# Tuning a minibinder against an AraC/XylS-type protein

The starting design is a 64-residue minibinder that lays its first strand alongside a strand of its target, an HTH araC/xylS-type domain-containing protein from Eubacteriales. All structures and binding verdicts here come from computation, and none from experiment.

Target sequence: MEWLDKMNDAIRYIENHIEEKIDFTTVAHIACCSLSRFQRMFTFVTDITIAEYVRCRRMSLSACELLNSDIKIIELAIKYGYESPEAFTREFQAFHGVSPTSVRKLGIHNNFPPISFEITINGGNFNM

Starting binder: RTGVYEAAIKIRPGIVKYFRVYADDNGDITRVILDDTKFDGDDEDREFVLLIAEAILRAIRRRR

In silico complex, binder last:
């Protein structure tokens, strides 16, 4: 389980720093990997890049922030490091299928929960 | 020891990777199949597949 624990620790670090600039070298170090090896391993296991994971998580969290506060689009863009409210809105629409304003009005949005790595043993013939 | 073991790694709701792990009498991994794809010694992802397979075997042994 040491490998799974290290991968889950890396995810936990990402989630705890999701509103900040994330140093992916630090993430890889937590997983006891070089950055290159960690990125390949993450993509192999999850079928998405670590950068895409972070982007999807931020978009999901942004929808919740829109529903639960009066945060402005420009504030979300700044918080998550987008170059402009326009860039944020394009990414938001690509992810959610609706604009940030529509989420606030209608409550309709996609969700992308945090990844966790769990092994479930489904069965097997165990020869004594 | 010797046997075929099936396990799943849950990544997120609705996304699961299935492993079938073959082990010999020494408990050494002889074959791994991920989602019906066989991995061999020349695959660039082989080290990741083996790391996961060892975690699966370790989890199975812990249950006993």
């Amino acid at each position: 389980m040491e490998w799974l624990d290290k991968m889950n620790d890396a995810i936990r670090y990402i989630e705890n720093h999701i509103e900040e600039k994330i140093d992916f070298t630090t993430v890889a170090h937590i997983a006891c990997c070089s950055l290159s090896r960690f990125q390949r391993m993450f993509t192999f296991v999850t079928d998405i890049t670590i950068a895409e994971y972070v982007r999807c998580r931020r978009m999901s969290l942004s929808a919740c922030e829109l529903l639960n506060s009066d945060i402005k689009i420009i504030e979300l863009a700044i918080k998550y490091g987008y170059e402009s409210p326009e860039a944020f809105t394009r990414e938001f629409q690509a992810f959610h299928g609706v604009s940030p304003t529509s989420v606030r009005k209608l409550g309709i949005h996609n969700n992308f929960p945090p990844i966790s790595f769990e092994i479930t043993i489904n069965g097997g013939n165990f020869n004594m | 020891r010797t046997g075929v073991y099936e396990a799943a790694i849950k990544i997120r709701p609705g996304i699961v990777k299935y492993f079938r792990v073959y082990a010999d009498d020494n408990g050494d991994i002889t074959r791994v199949i991920l989602d019906d794809t066989k991995f061999d010694g020349d695959d660039e992802d082989r080290e990741f597949v083996l790391l996961i397979a060892e975690a699966i075997l370790r989890a199975i042994r812990r249950r006993r």

Binder residues E6, A8 and K10 form backbone hydrogen bonds with target N122, T120 and E118. The binder's helix rests against target W3, F44, I119 and I121, while binder K17 and E47 form salt bridges with target D47 and R37, respectively.

## L34→M, L51→A and A59→V

What comes of one swap in the third strand and two in the helix? Predicted binding is improved, and this design becomes the current lead. Where A59 only grazed target I121, V59 meets both I119 and I121. M34 keeps the contact with target F44, and A51 gives up a faint one with target R37. Fuller hydrophobic packing may explain the gain, though no swap is tested alone.

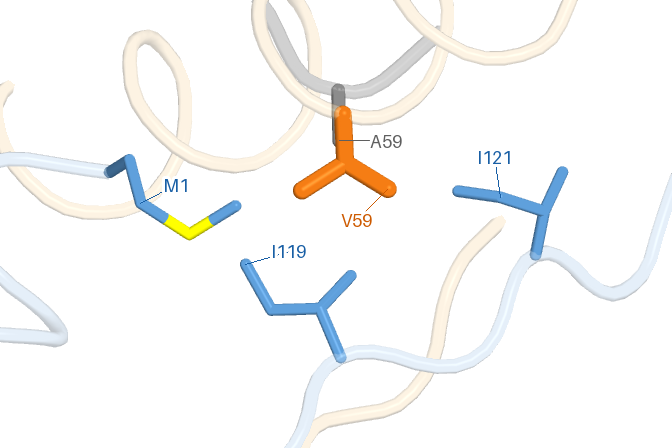
A59→V near target M1, I119 and I121, with the old side chain gray, the new one orange and target residues blue. Here and below, any dashes link polar atoms that lie close in one sampled model; some don't hold up in repeat predictions, and the text doesn't count them.

## I11→V

Does shortening this first-strand side chain matter? Predicted binding is essentially unchanged, so I11 stays. Valine still reaches target T46, I115 and F117, which may be enough to offset losing V45 and the backbone bond to S116.

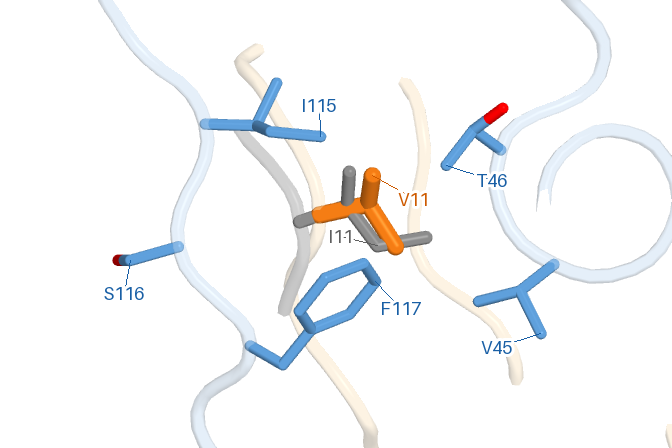
I11→V among target V45, T46, I115, S116 and F117.

## R12→A, D45→W and E47→R

What if three charged residues change together? The design ranks far lower and is dropped. R12 lay against target F112, D45 against target F44, and E47 paired with target R37. Charge repulsion at position 47 is plausible, but the variant cannot be placed reliably, so its contacts are unknown.

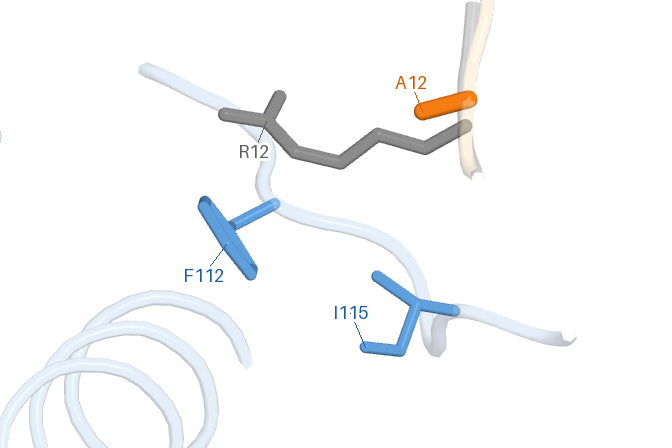
R12→A beside target F112 and I115.

## G3→R, K10→S and R58→E

How does redistributing charge over strand and helix play out? The predicted effect is positive, and all three swaps carry forward. S10 keeps the backbone bond to target E118, and R3 only brushes the target's tail. E58 now lies against target M1, and binder K17 regains contact with target V45. Individual contributions cannot be separated.

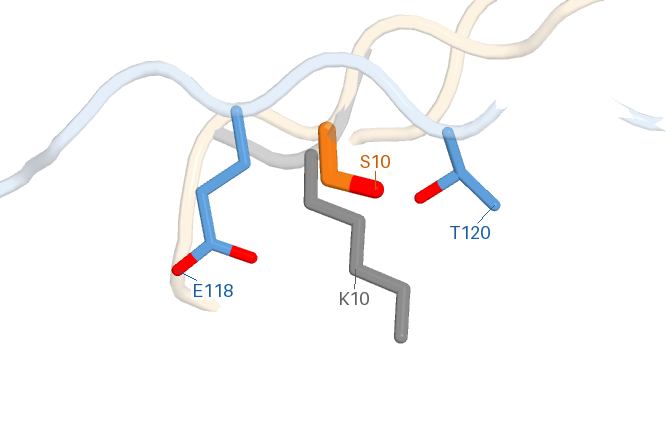
K10→S opposite target E118 and T120.

## K17→H

What does histidine do in place of this second-strand lysine? It outperforms the current lead in silico and is kept. The salt bridge to target D47 gives way to a hydrogen bond with the backbone of target V45, while binder R12 gains a salt bridge to target E118. A shorter polar side chain may suit the end of this target helix better.

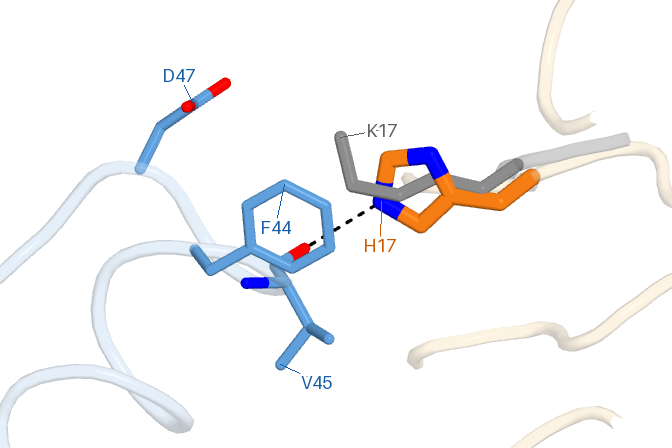
K17→H near target F44, V45 and D47.

## A8→N

Does a polar side chain on the paired strand make a difference? The design ranks about level, and A8 remains. N8 keeps the backbone bond to target T120 and adds a hydrogen bond to target N122, perhaps worth little more than the bonds to water it would replace.

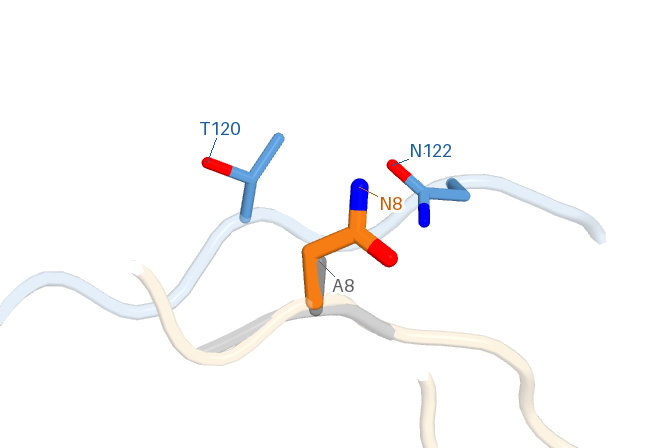
A8→N opposite target T120 and N122.

## S10→L, H17→M and E58→R

Suppose two polar residues turn hydrophobic and position 58 reverts to arginine? Predicted binding is sharply reduced, and the current lead stands. Methionine cannot reproduce the hydrogen bond from H17 to target V45, but without a trustworthy model of the complex the cause stays open.

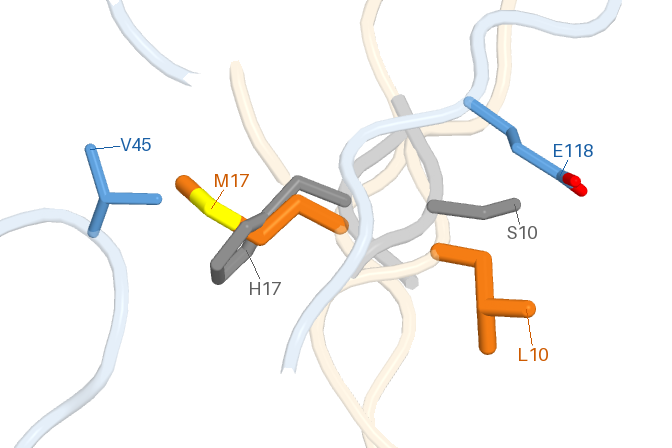
S10→L and H17→M with target V45 and E118.

## I9→N, A51→F and E58→H

How does a polar strand residue combine with two new rings on the helix? The result is far inferior by the score and is set aside. F51 gains packing against target W3 and R37, and H58 hydrogen-bonds to target E2. Yet N9 hardly reaches target W3, where I9 sat snugly, so a polar group in this hydrophobic patch may outweigh the additions.

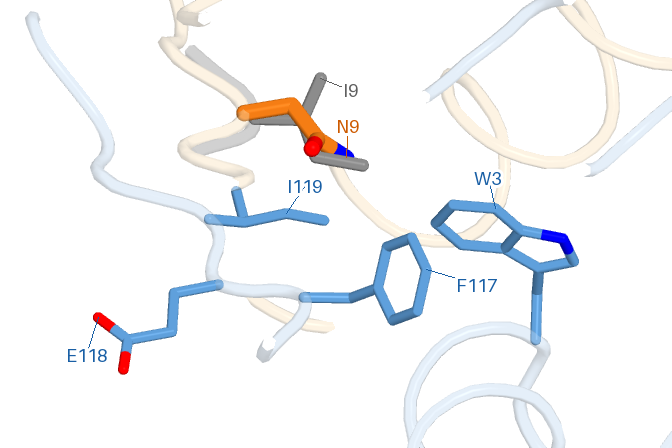
I9→N near target W3, F117, E118 and I119.

## I15→L

Can moving a side-chain branch shift the ranking? This design ranks higher and becomes the current lead. Both isomers contact target T46, so the local contact does not explain it. The benefit may be indirect, since binder I9 picks up target F117 and I119, although binder R12 loses its bonds to target S116 and E118.

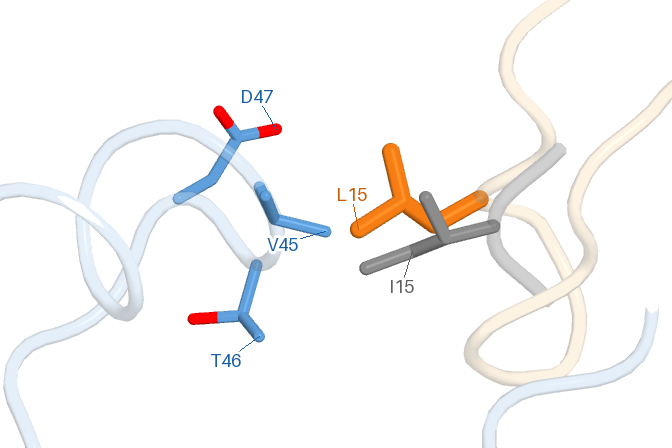
I15→L beside target V45, T46 and D47.

## I9→V, E47→R and F48→Y

What follows from a trim, a charge reversal and an added hydroxyl? The predicted effect is negative, and none is kept. V9 loses the close fit with target W3, F117 and I119. E47 had paired with target R37 and R40, whereas R47 puts positive charge beside R37. Either could hurt, while Y48 retains the neighbours of F48.

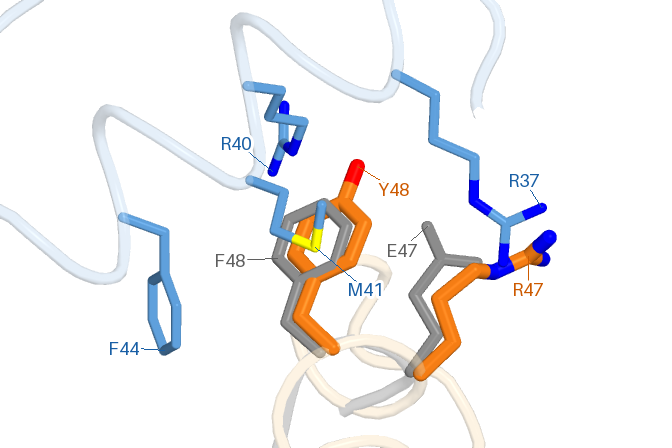
F48→Y and E47→R facing target R37, R40, M41 and F44.

## I9→L

What about leucine alone at position 9? It is superior by the score and joins the current lead. L9 holds target W3 and F117 but no longer I119. The contacts do not account for the gain, though leucine's shape may fit more comfortably.

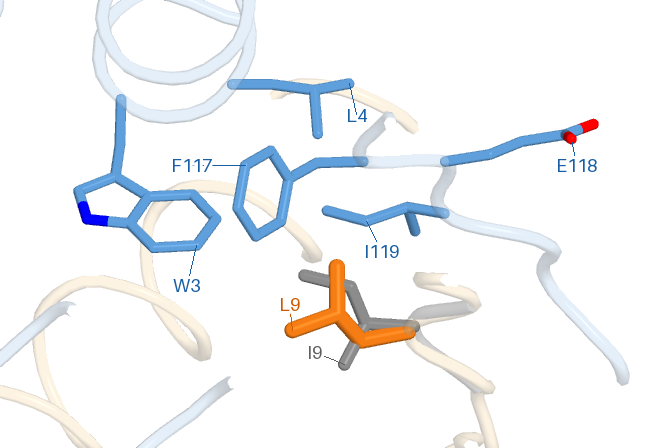
I9→L among target W3, L4, F117, E118 and I119.

## A55→L

And leucine at this helix position? It underperforms badly in silico, so A55 stays. Alanine sat against target W3; leucine also reaches target E2, L4 and I119. Meanwhile binder L9 loses target W3 and binder V59 loses target I119, suggesting that the extra bulk displaces useful packing.

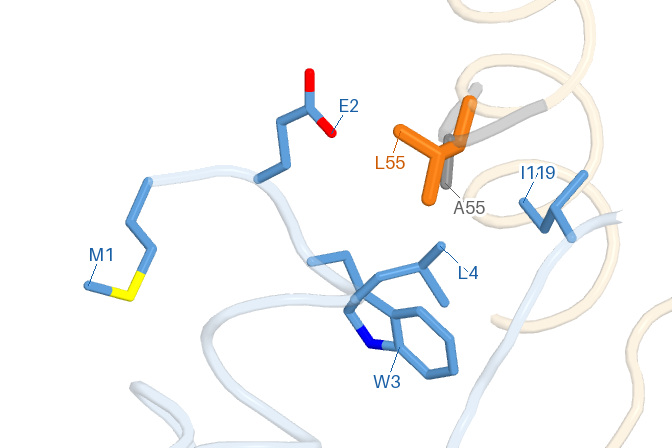
A55→L near target M1, E2, W3, L4 and I119.

## L9→N, I11→L and D45→L

What happens with one asparagine and two new leucines? Predicted binding is greatly reduced, and the swaps are discarded. No dependable arrangement emerges to compare with the old contacts, which included target W3, F117 and F44. N9 is a suspect, having appeared in another steep fall, but it is never isolated.

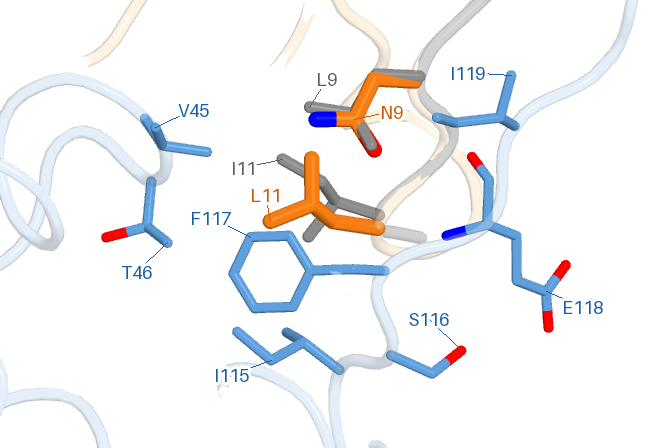
I11→L and L9→N with target V45, T46 and I115 through I119.

## R3→A, I60→V and R63→K

Do smaller side chains near the binder's ends matter? The predicted effect is roughly neutral, and the current lead is retained. V60 preserves the contact with target I121, while A3 and K63 merely skim the target, so little seems to be exchanged.

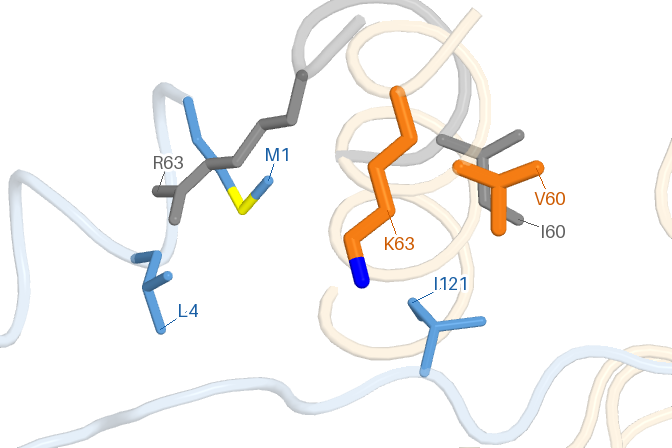
I60→V and R63→K near target M1, L4 and I121.

## A7→M, A8→L and F48→Y

How do two larger strand residues fare alongside tyrosine at 48? This round ranks much lower and is not carried forward. L8 and Y48 keep their predecessors' contacts. M7 reaches target I119 as well as I121, but binder I60 loses I121, which hints at crowding.

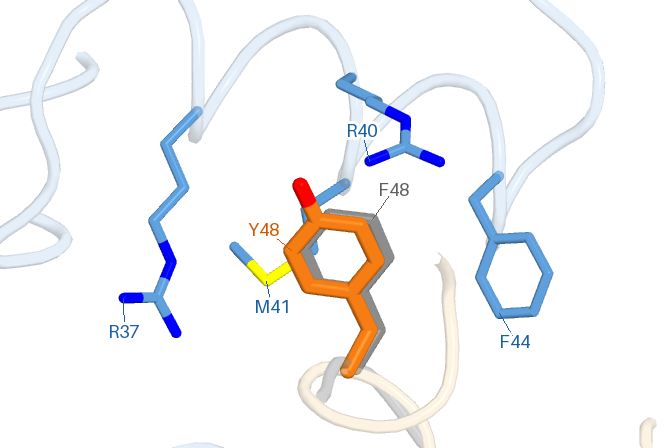
F48→Y facing target R37, R40, M41 and F44.

## T2→I

Does a hydrophobic residue near the binder's N-terminus register? Predicted binding is about the same, and T2 stays. Threonine grazed target N127, and isoleucine's contacts with target F126 through M128 are probably too light to matter.

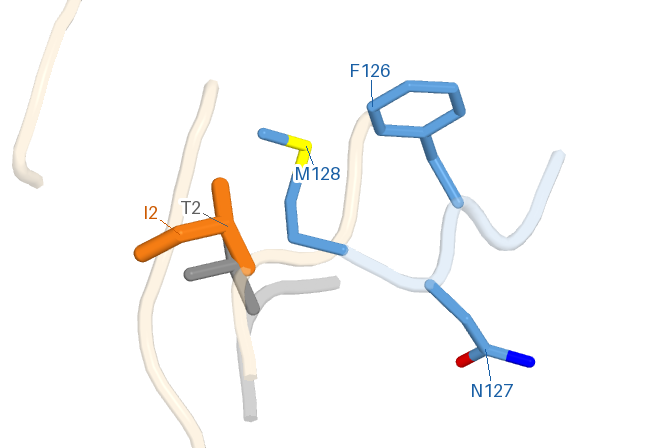
T2→I beside target F126, N127 and M128.

## A7→Y

What if position 7 alone grows? The predicted effect is strongly negative, and alanine is retained. Y7 spreads from target I121 onto I119 and T120, while binder V59 and I60 both lose I121. As with methionine, bulk here appears to push the helix off the target strand.

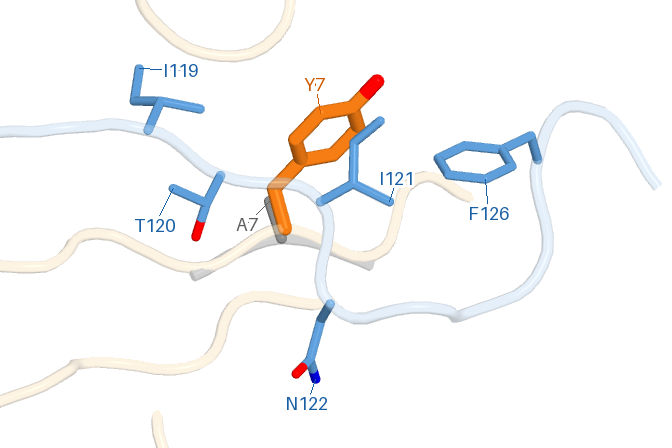
A7→Y near target I119 through N122 and F126.

## F48→S

What does exchanging this aromatic ring for serine do? The two designs are comparable by the score, so F48 remains. S48 keeps target M41 and F44 but loses R37 and R40. New contacts from binder I11 to target T46 and binder H17 to target V45 may compensate.

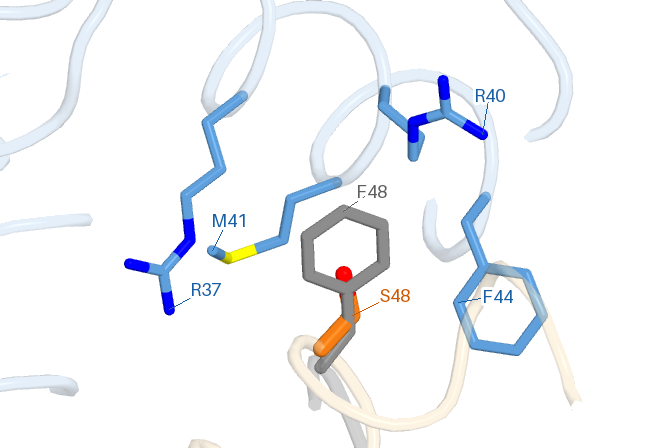
F48→S facing target R37, R40, M41 and F44.

## The resulting design and what the target favors

The best design overall ranks far higher than the start and carries G3→R, I9→L, K10→S, I15→L, K17→H, L34→M, L51→A, R58→E and A59→V.

Final binder: RTRVYEAALSIRPGLVHYFRVYADDNGDITRVIMDDTKFDGDDEDREFVLAIAEAILEVIRRRR

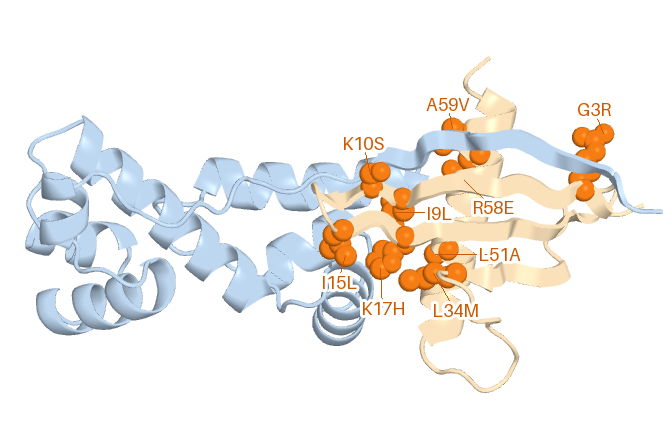
The final complex, with the target pale blue, the binder pale orange and side chains that differ from the start as orange spheres.

The predictions favor a binder strand paired through positions 6, 8, 10 and 11 with the target's backbone from N122 to S116, flanked by hydrophobic packing. Binder L9 covers target W3 and F117, binder L15 meets target T46, and aliphatic residues at 56, 59 and 60 cover target I119 and I121. Binder M34, F39 and V49 gather around target F44, where a ring at 48 appears optional. Among polar contacts, the models favor histidine at 17 and, less certainly, glutamate at 47 facing target R37 and at 58 beside the target's N-terminus.

The clearest thing to avoid is bulk at binder positions 7 and 55, where alanine seems to leave room for neighbours to pack. Rounds with several swaps also argue against a polar or shorter residue at 9 and a positive charge at 47. On this surface, the predictions favor preserving the fit of strand and helix over adding contacts that displace it.